# Redesigning a nanobody against PriB

The target was the replication restart protein PriB from *Escherichia coli*.

Target sequence: TNRLVLSGTVCRAPLRKVSPSGIPHCQFVLEHRSVQEEAGFHRQAWCQMPVIVSGHENQAITHSITVGSRITVQGFISCHKAKNGLSKMVLHAEQIELIDSGD

Starting nanobody, numbered sequentially along its chain: EVQLVESGGGLVQPGGSLTLSCAASGFTVSKNAMAWYRQAPGKKRELVAYIFSNGTTGYMDSVKGRFTISRDNAKNSVYLQMNSLRAEDTAVYYCAKGEGNWLSLKASRYPYWGQGTLVTVSS

A model of the two together, with the target as the first chain:
């Protein structure tokens, strides 16, 4: 099973690209912050997760996503080689939930 | 029991307008993400427009500025106003209910679809 669910705030503006095969992609970064219980202690959890939305049929949902959007993303994770040669993890979105604003 | 019933499709000339309706029962439209999808022959079902529970809307690029999604909470209904219609808009249009305020990027993940309403844009 490869299923990740992550809530957060979009902290980097969506970037749109089209692959050589003609498939459009939208990539943004989801910043997560929470307090988790682990081994009897409270631990601060923080990450900035790259999220990608791929496919012609899927681009419409990304038009409501901007910096500051509060969302939950469900999908699968996969590692990619970055330009610097290091691996980075990307969350491939399959479902998106809009979280109400904090106000 | 969740039900979605689309209506309002028909034959219209290029440049014309239609209003599609989706009557929902078995759930509260305003507490869910709602969406319109369309499917032309030989193509995948594609997301056209959506509205989240807080009223935030979005549209596919090719319809932005021409189509408007709305809802009427008293009638528990969702609408798609389609203006400046083009031949490429010809498709069967479907209303979809999200799981709560979730929208799926996989059409197969939606458990409830209406029967669809055919929109034909032809001179």
């Amino acid at each position: 099973t490869n299923r990740l669910v992550l809530s957060g705030t979009v902290c980097r503006a969506p970037l749109r690209k089209v692959s050589p095969s003609g498939i459009p992609h939208c990539q943004f970064v989801l910043e997560h912050r929470s307090v988790q219980e682990e081994a009897g202690f409270h631990r601060q959890a923080w990450c900035q997760m790259p999220v990608i939305v791929s496919g012609h049929e899927n681009q419409a949902i990304t038009h409501s996503i901007t910096v500051g959007s509060r969302i939950t993303v469900q999908g699968f994770i996969s590692c990619h080689k970055a330009k610097n040669g290091l691996s980075k993890m990307v969350l491939h979105a399959e479902q998106i939930e809009l979280i109400d604003s904090g106000d | 029991e969740v039900q979605l019933v689309e209506s309002g499709g028909g034959l219209v000339q290029p440049g014309g307008s239609l209003t599609l309706s989706c009557a929902a029962s078995g759930f509260t439209v305003s507490k869910n993400a709602m969406a319109w999808y369309r499917q032309a022959p030989g193509k995948k079902r594609e997301l056209v427009a959506y509205i989240f529970s807080n009223g935030t809307t979005g549209y596919m690029d090719s319809v932005k500025g021409r189509f408007t999604i709305s809802r009427d909470n008293a009638k528990n209904s969702v609408y798609l106003q389609m203006n400046s219609l083009r031949a490429e808009d010809t498709a069967v249009y479907y209303c979809a209910k999200g799981e709560g305020n979730w929208l799926s990027l996989k059409a197969s993940r939606y458990p409830y679809w209406g029967q669809g309403t055919l929109v034909t844009v032809s001179s």

Every structure and every gain or loss in binding described here was a computational prediction, untested by experiment.

## Round 1

Threonine in place of Ser104, valine in place of Leu105 and leucine in place of Arg109, all in CDR3, made a far poorer predicted binder. The starting design remained the parent sequence, the basis for further changes.

Leu105 had nestled among PriB's Val53, Asn58, Ile61, Ala93 and Glu94, while Arg109 formed a salt bridge with that glutamate. A shorter side chain and a lost charge may both have hurt, but the variant could not be placed reliably on the target.

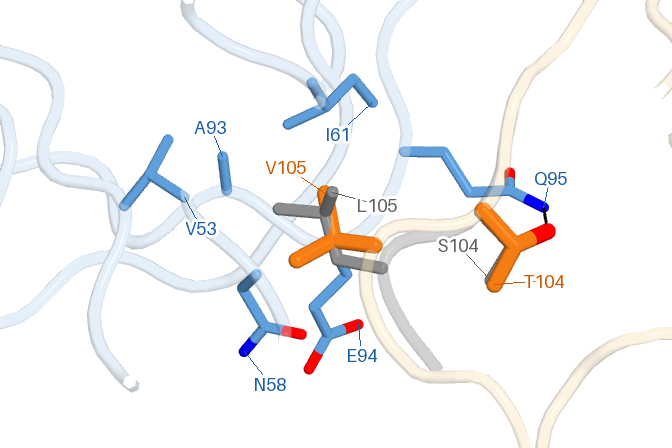
Valine in place of Leu105 and threonine in place of Ser104 (old gray, new orange), near PriB's Val53, Ile61 and Glu94 (blue). Only one of the repeated predictions is pictured each time, with dashes for its possible hydrogen bonds; the discussion ignores those that don't recur across predictions.

## Round 2

With serine in place of Thr28, tyrosine in place of Phe52 and isoleucine in place of Trp102, the nanobody outperformed the parent sequence in silico and replaced it.

In CDR2, Tyr52 still lay against PriB's Leu98 and added a hydrogen bond to the target's Ile96 backbone, a plausible benefit of its hydroxyl. In CDR3, Ile102 covered less than tryptophan had, touching only PriB's Gln95 and Glu97. Position 28, in CDR1, made no lasting contact either way.

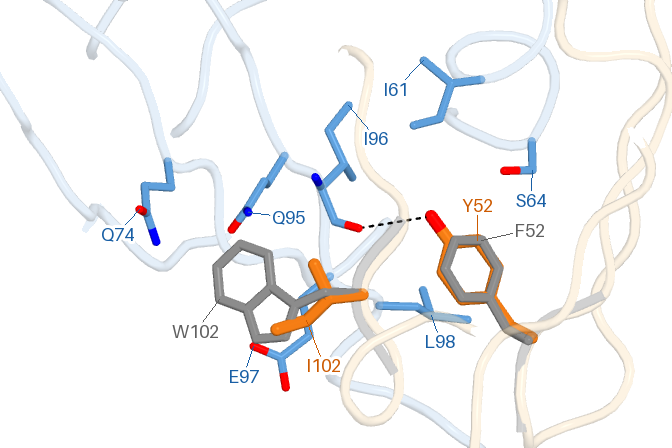
Isoleucine in place of Trp102 and tyrosine in place of Phe52, along PriB's Gln95 to Leu98.

## Round 3

Isoleucine in place of Tyr52, tryptophan in place of Leu105 and tyrosine in place of Lys106 were predicted to be strongly deleterious and were discarded.

No dependable complex emerged. The changes removed the Tyr52 hydroxyl and the charge that had paired Lys106 with PriB's Glu94, and tryptophan may have been too large for the leucine's pocket.

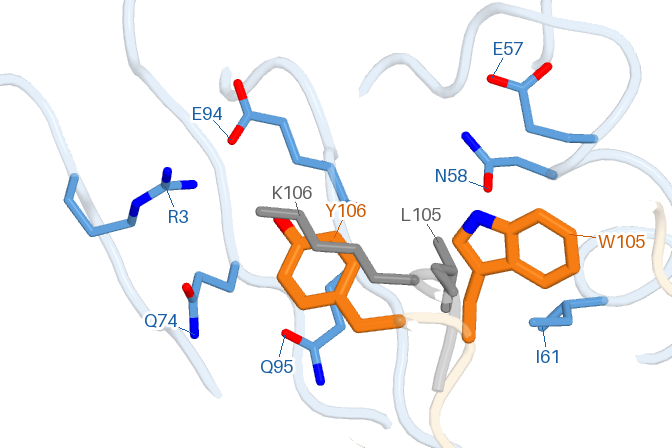
Tryptophan in place of Leu105 and tyrosine in place of Lys106 near PriB's Ile61 and Glu94, with the old binder overlaid on the new pose.

## Round 4

A variant with leucine in place of Tyr52, asparagine in place of Tyr59 and lysine in place of Arg109 underperformed badly in silico and was dropped.

Its position on PriB was uncertain. Leucine could not supply the hydroxyl of Tyr52, a likelier liability than the change at Tyr59, which had bonded to the target's His63 through its backbone.

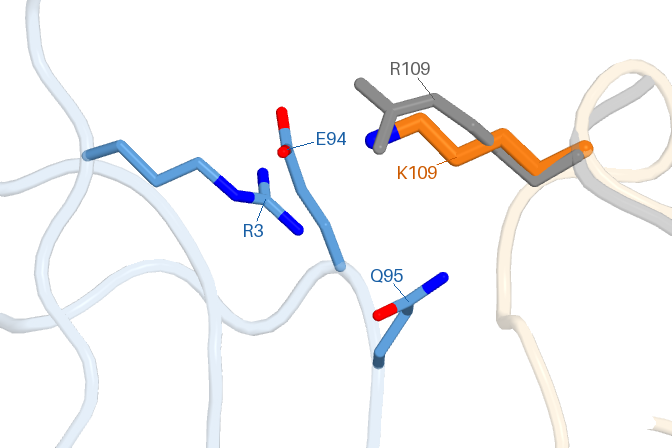
Lysine in place of Arg109, near PriB's Arg3, Glu94 and Gln95.

## Round 5

Valine in place of Tyr59, arginine in place of Ser104 and aspartate in place of Lys106 were computed to be highly unfavorable, and the parent sequence stood.

Val59 kept the backbone bond to PriB's His63, and Arg104 rested against the target's Gln95. Asp106, however, lost the salt bridge to PriB's Glu94 and may have repelled it. The framework salt bridge from Lys44 to the target's Glu57 also disappeared.

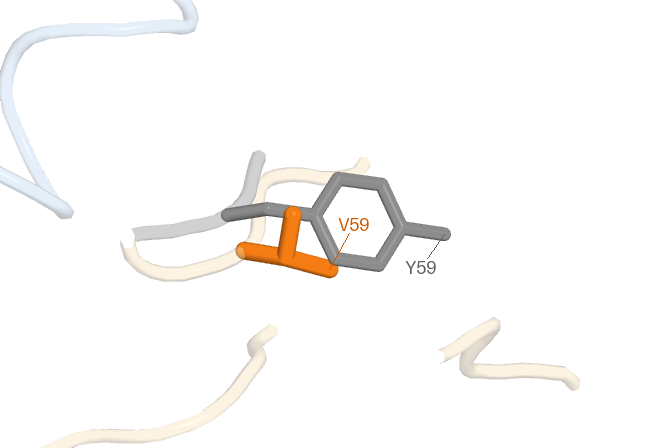
Valine in place of Tyr59, with no target residue near enough to draw.

## Round 6

Threonine in place of Lys31, phenylalanine in place of Ile102 and asparagine in place of Ser104 were predicted to be neutral and were not kept.

Phe102 reached further across PriB, to Thr72, Gln74 and Ile96, and Asn104 hydrogen-bonded to the target's Gln95. Position 31 stayed clear of the interface. The gains were perhaps offset by losing the Lys44 salt bridge and the backbone pairing of Asn101 with PriB's Leu98.

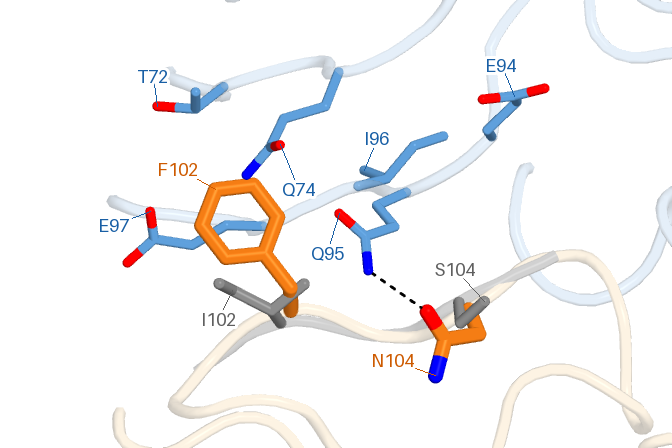
Phenylalanine in place of Ile102 and asparagine in place of Ser104, near PriB's Thr72, Gln74 and Gln95.

## Round 7

Phenylalanine in place of Tyr50, tyrosine in place of Thr56 and tryptophan in place of Leu105 gave a much poorer predicted binder, which was set aside.

In CDR2, Tyr50 had hydrogen-bonded to PriB's Ala60, Ile61 and Ser64, and Thr56 had touched the target's Leu98. Without a trustworthy model of the variant, the missing hydroxyl and crowding at position 105 remained only suspects.

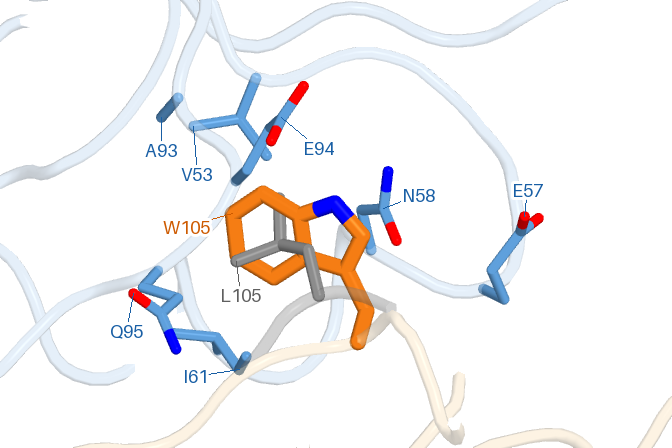
Tryptophan in place of Leu105, near PriB's Val53, Asn58 and Ile61.

## Round 8

Tryptophan in place of Ile102 and isoleucine in place of Leu105 produced a better predicted binder, which became the parent sequence.

The broad indole regained PriB's Thr72, Gln74 and Ile96. Ile105 lost touch with the target's Val53, Ala93 and Ile96 but kept its backbone pairing with Glu94, whose main chain now also bonded to the nanobody's Ser104. Beta-branched residues favor extended backbones, so isoleucine may have steadied CDR3 along this strand, although the two changes were not separated.

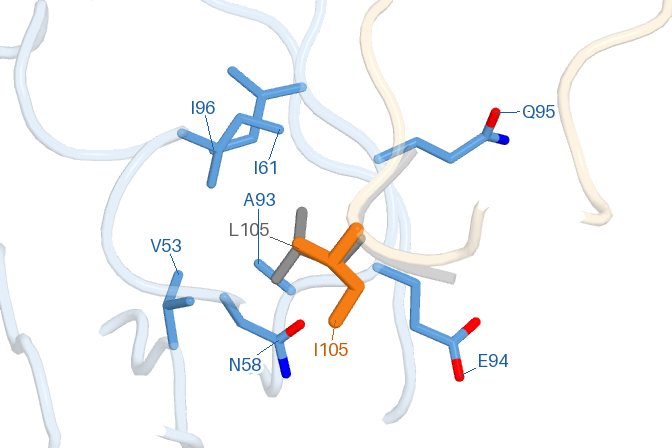
Isoleucine in place of Leu105, near PriB's Asn58, Ile61 and Glu94.

## Round 9

Threonine in place of Lys31, isoleucine in place of Trp102 and leucine in place of Ile105 were computed to be unfavorable and were not adopted.

Apart from position 31, still out of contact, this reversed round 8. Leucine touched more of the pocket, but packing at position 102 shrank, and Tyr52 and Ser104 lost their hydrogen bonds to PriB's backbone.

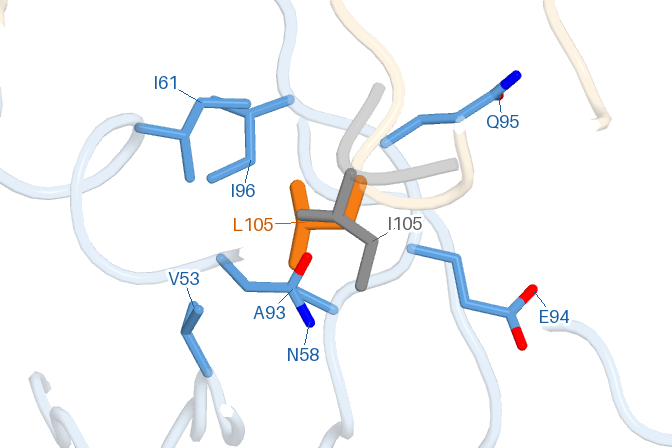
Leucine in place of Ile105, near PriB's Val53, Ala93 and Ile96.

## Round 10

With tyrosine in place of Ser53 and lysine in place of Asn101, the design greatly underperformed in silico and was discarded.

Both old residues had hydrogen-bonded to PriB's Asp100. Tyr53 now leaned against it and Lys101 formed a salt bridge with it, but position 101 lost its bonds to the target's Leu98 backbone. The new charge pair apparently could not make up for the missing hydrogen bonds.

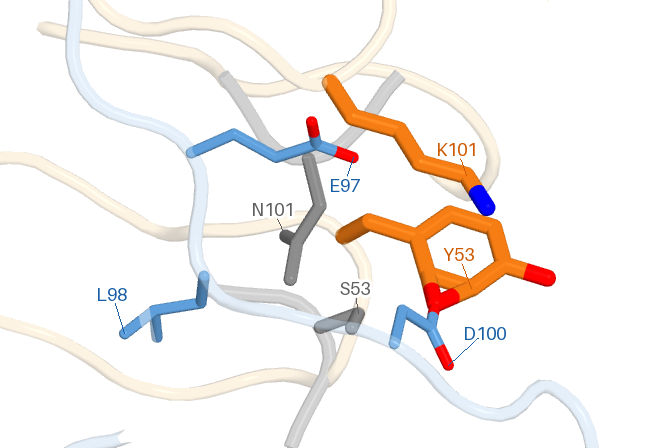
Lysine in place of Asn101 and tyrosine in place of Ser53, near PriB's Glu97, Leu98 and Asp100.

## Round 11

Serine in place of Tyr50 and valine in place of Ile105 were predicted to be severely deleterious, leaving the parent sequence unchanged.

Valine preserved the isoleucine's contacts, whereas the short serine lost all of the tyrosine's packing and hydrogen bonding with PriB's Ala60, Ile61 and Ser64. Position 50 was therefore the likelier cause.

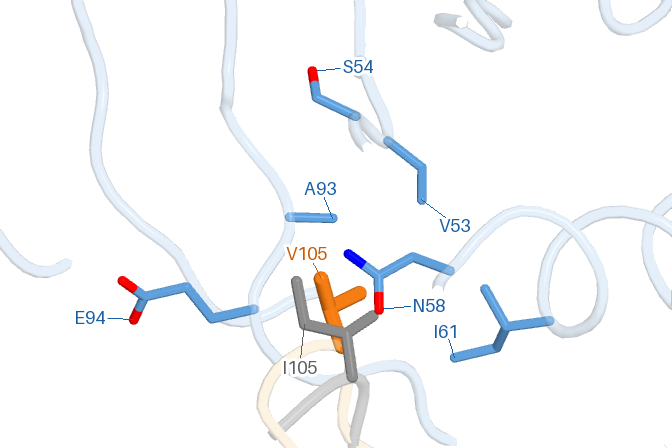
Valine in place of Ile105, near PriB's Asn58, Ile61 and Glu94.

## Round 12

A design with lysine in place of Asn54 and phenylalanine in place of Ile105 roughly matched the parent sequence in silico and did not replace it.

Position 54 only grazed the target in either form. Phe105 touched more of the pocket, including PriB's Val53, Ala93 and Ile96, but the Lys106 salt bridge and the bonds from Tyr52 and Ser104 to the target's backbone were lost. These effects may have cancelled.

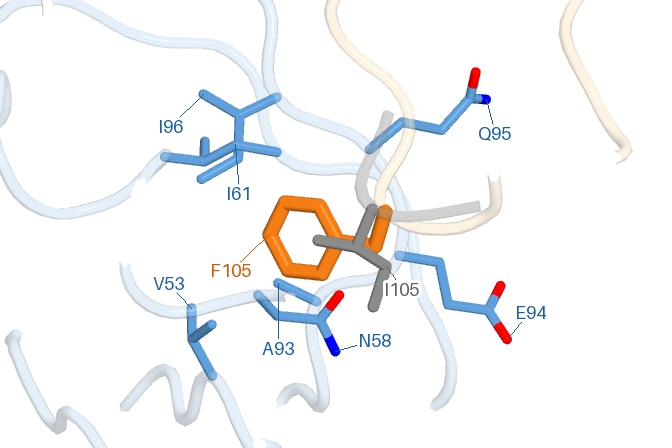
Phenylalanine in place of Ile105, near PriB's Val53, Ile61 and Ile96.

## Round 13

Phenylalanine in place of Trp102, asparagine in place of Ser104 and leucine in place of Ile105 yielded a poorer predicted binder, which was dropped.

Phe102 kept the tryptophan's partners and Leu105 packed more widely. However, Asn104 bonded to PriB's Gln95 instead of the Glu94 backbone, Asn101 lost its backbone pairing, and Arg109 lost its salt bridge. Polar losses seemingly outweighed the extra packing.

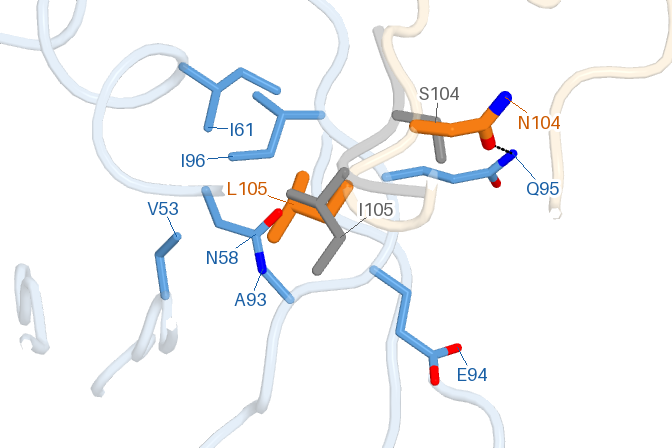
Leucine in place of Ile105 and asparagine in place of Ser104, near PriB's Ile61, Glu94 and Gln95.

## Round 14

Asparagine in place of Tyr59, alanine in place of Leu103 and asparagine in place of Lys106 were computed to be very unfavorable and were abandoned.

Leu103 had linked two parts of PriB, its side chain meeting the helix at Ile61 and its backbone pairing with the strand at Ile96. Alanine may have left a gap, and Asn106 lacked the lysine's charge, but no reliable structure was available to show the consequences.

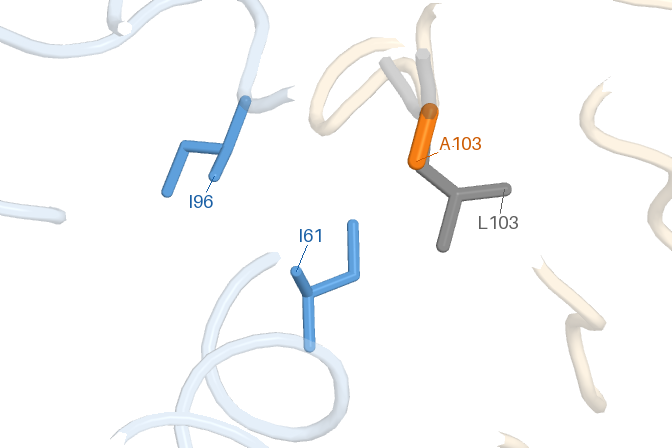
Alanine in place of Leu103, near PriB's Ile61 and Ile96.

## Round 15

Isoleucine in place of Trp102, tyrosine in place of Ser104 and glutamate in place of Ser108 were together predicted to be beneficial, and all entered the parent sequence.

Tyr104 lay against PriB's Gln95, and Ile105 now reached the target's Val53 and Ala93, suggesting a better-seated loop. Yet Ile102 covered less surface, Glu108 found no steady partner, and the Ser104 hydrogen bond and Lys106 salt bridge were gone. The contacts only partly explained the gain.

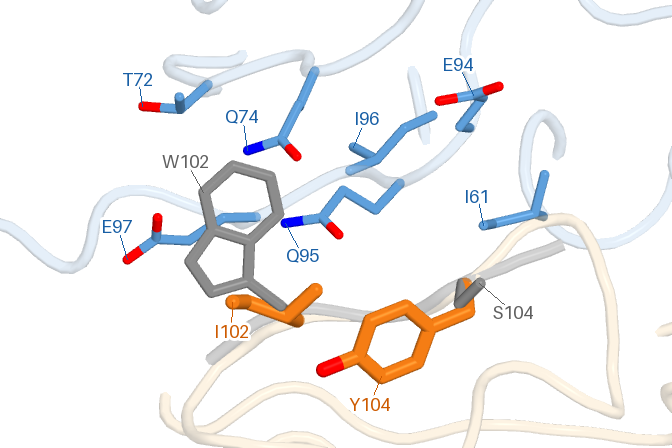
Isoleucine in place of Trp102 and tyrosine in place of Ser104, along PriB's Glu94 to Glu97.

## Round 16

Phenylalanine in place of Tyr52 and serine in place of Tyr104 made a far poorer predicted binder, and neither was retained.

The changes removed the hydroxyl that bonded to PriB's Ile96 and the ring that covered its Gln95, and no convincing complex was found. Both substitutes had been present in the starting design, so their effect probably depended on the surrounding sequence.

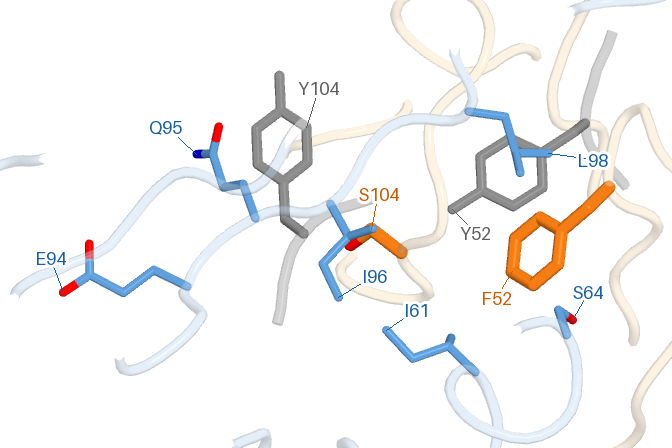
Phenylalanine in place of Tyr52 and serine in place of Tyr104, near PriB's Gln95, Ile96 and Leu98.

## Round 17

Carrying tyrosine in place of Leu103, asparagine in place of Tyr104 and arginine in place of Lys106, the nanobody underperformed sharply in silico and was rejected.

Its placement was unresolved. Tyrosine may have crowded PriB's Ile61, while asparagine offered no ring to the target's Gln95. Lys106 had only brushed PriB's Glu94, making that conservative change a weaker suspect.

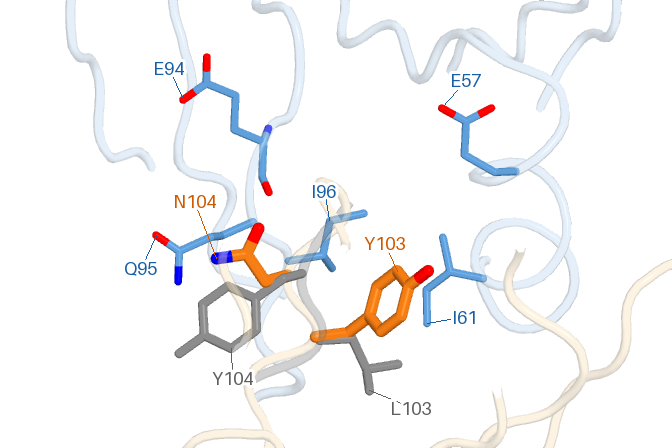
Tyrosine in place of Leu103 and asparagine in place of Tyr104, near PriB's Ile61, Gln95 and Ile96.

## Round 18

Threonine in place of Ser28, phenylalanine in place of Ile102 and leucine in place of Ile105 were predicted to be deleterious and were not kept.

Position 28 remained away from the target, Phe102 added contacts with PriB's Thr72 and Ile96, and Leu105 also reached that isoleucine. This wider packing did not explain the decline.

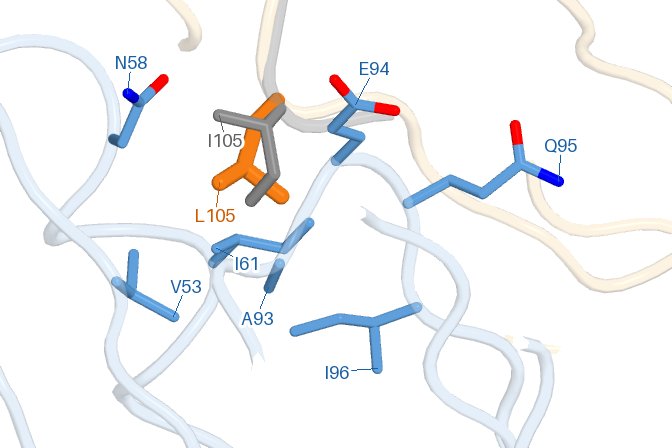
Leucine in place of Ile105, near PriB's Val53, Ile61 and Ile96.

## What PriB asked of a binder

The best design came from round 15 and was a far better predicted binder than the start, with a confidently modelled interface. Its new residues were Ser28, Tyr52, Ile102, Tyr104, Ile105 and Glu108.

Final sequence: EVQLVESGGGLVQPGGSLTLSCAASGFSVSKNAMAWYRQAPGKKRELVAYIYSNGTTGYMDSVKGRFTISRDNAKNSVYLQMNSLRAEDTAVYYCAKGEGNILYIKAERYPYWGQGTLVTVSS

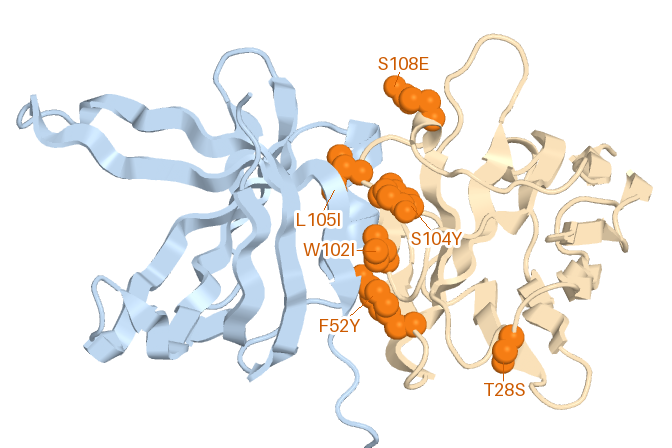
The final complex, with PriB pale blue, the nanobody pale orange and side chains that differ from the start as orange spheres.

The predictions favored a CDR3 running along PriB's strand, with the backbones of Asn101, Leu103 and Ile105 paired to the target's Leu98, Ile96 and Glu94. Medium-sized aliphatic side chains at 103 and 105 suited the surface around PriB's Ile61. Position 102 accepted several hydrophobic residues, and the best design combined isoleucine there with tyrosine at 104, both against the target's Gln95.

In CDR2, the models favored tyrosines at 50 and 52, each offering a ring for packing and a hydroxyl for PriB's backbone. Around this core, Ser53 bonded to the target's Asp100, and Lys44 paired with the target's Glu57.

Because changes always came in groups, the choices to avoid were inferred: removing either of those hydroxyls, replacing Asn101 or Leu103, or putting an acid at 106. At 105, valine and tryptophan appeared only in far poorer predicted binders, phenylalanine was tolerated, and every return to leucine accompanied a decline. Overall, the predictions favored well-fitted side chains that preserved hydrogen bonds to PriB's backbone over those that simply touched more of it.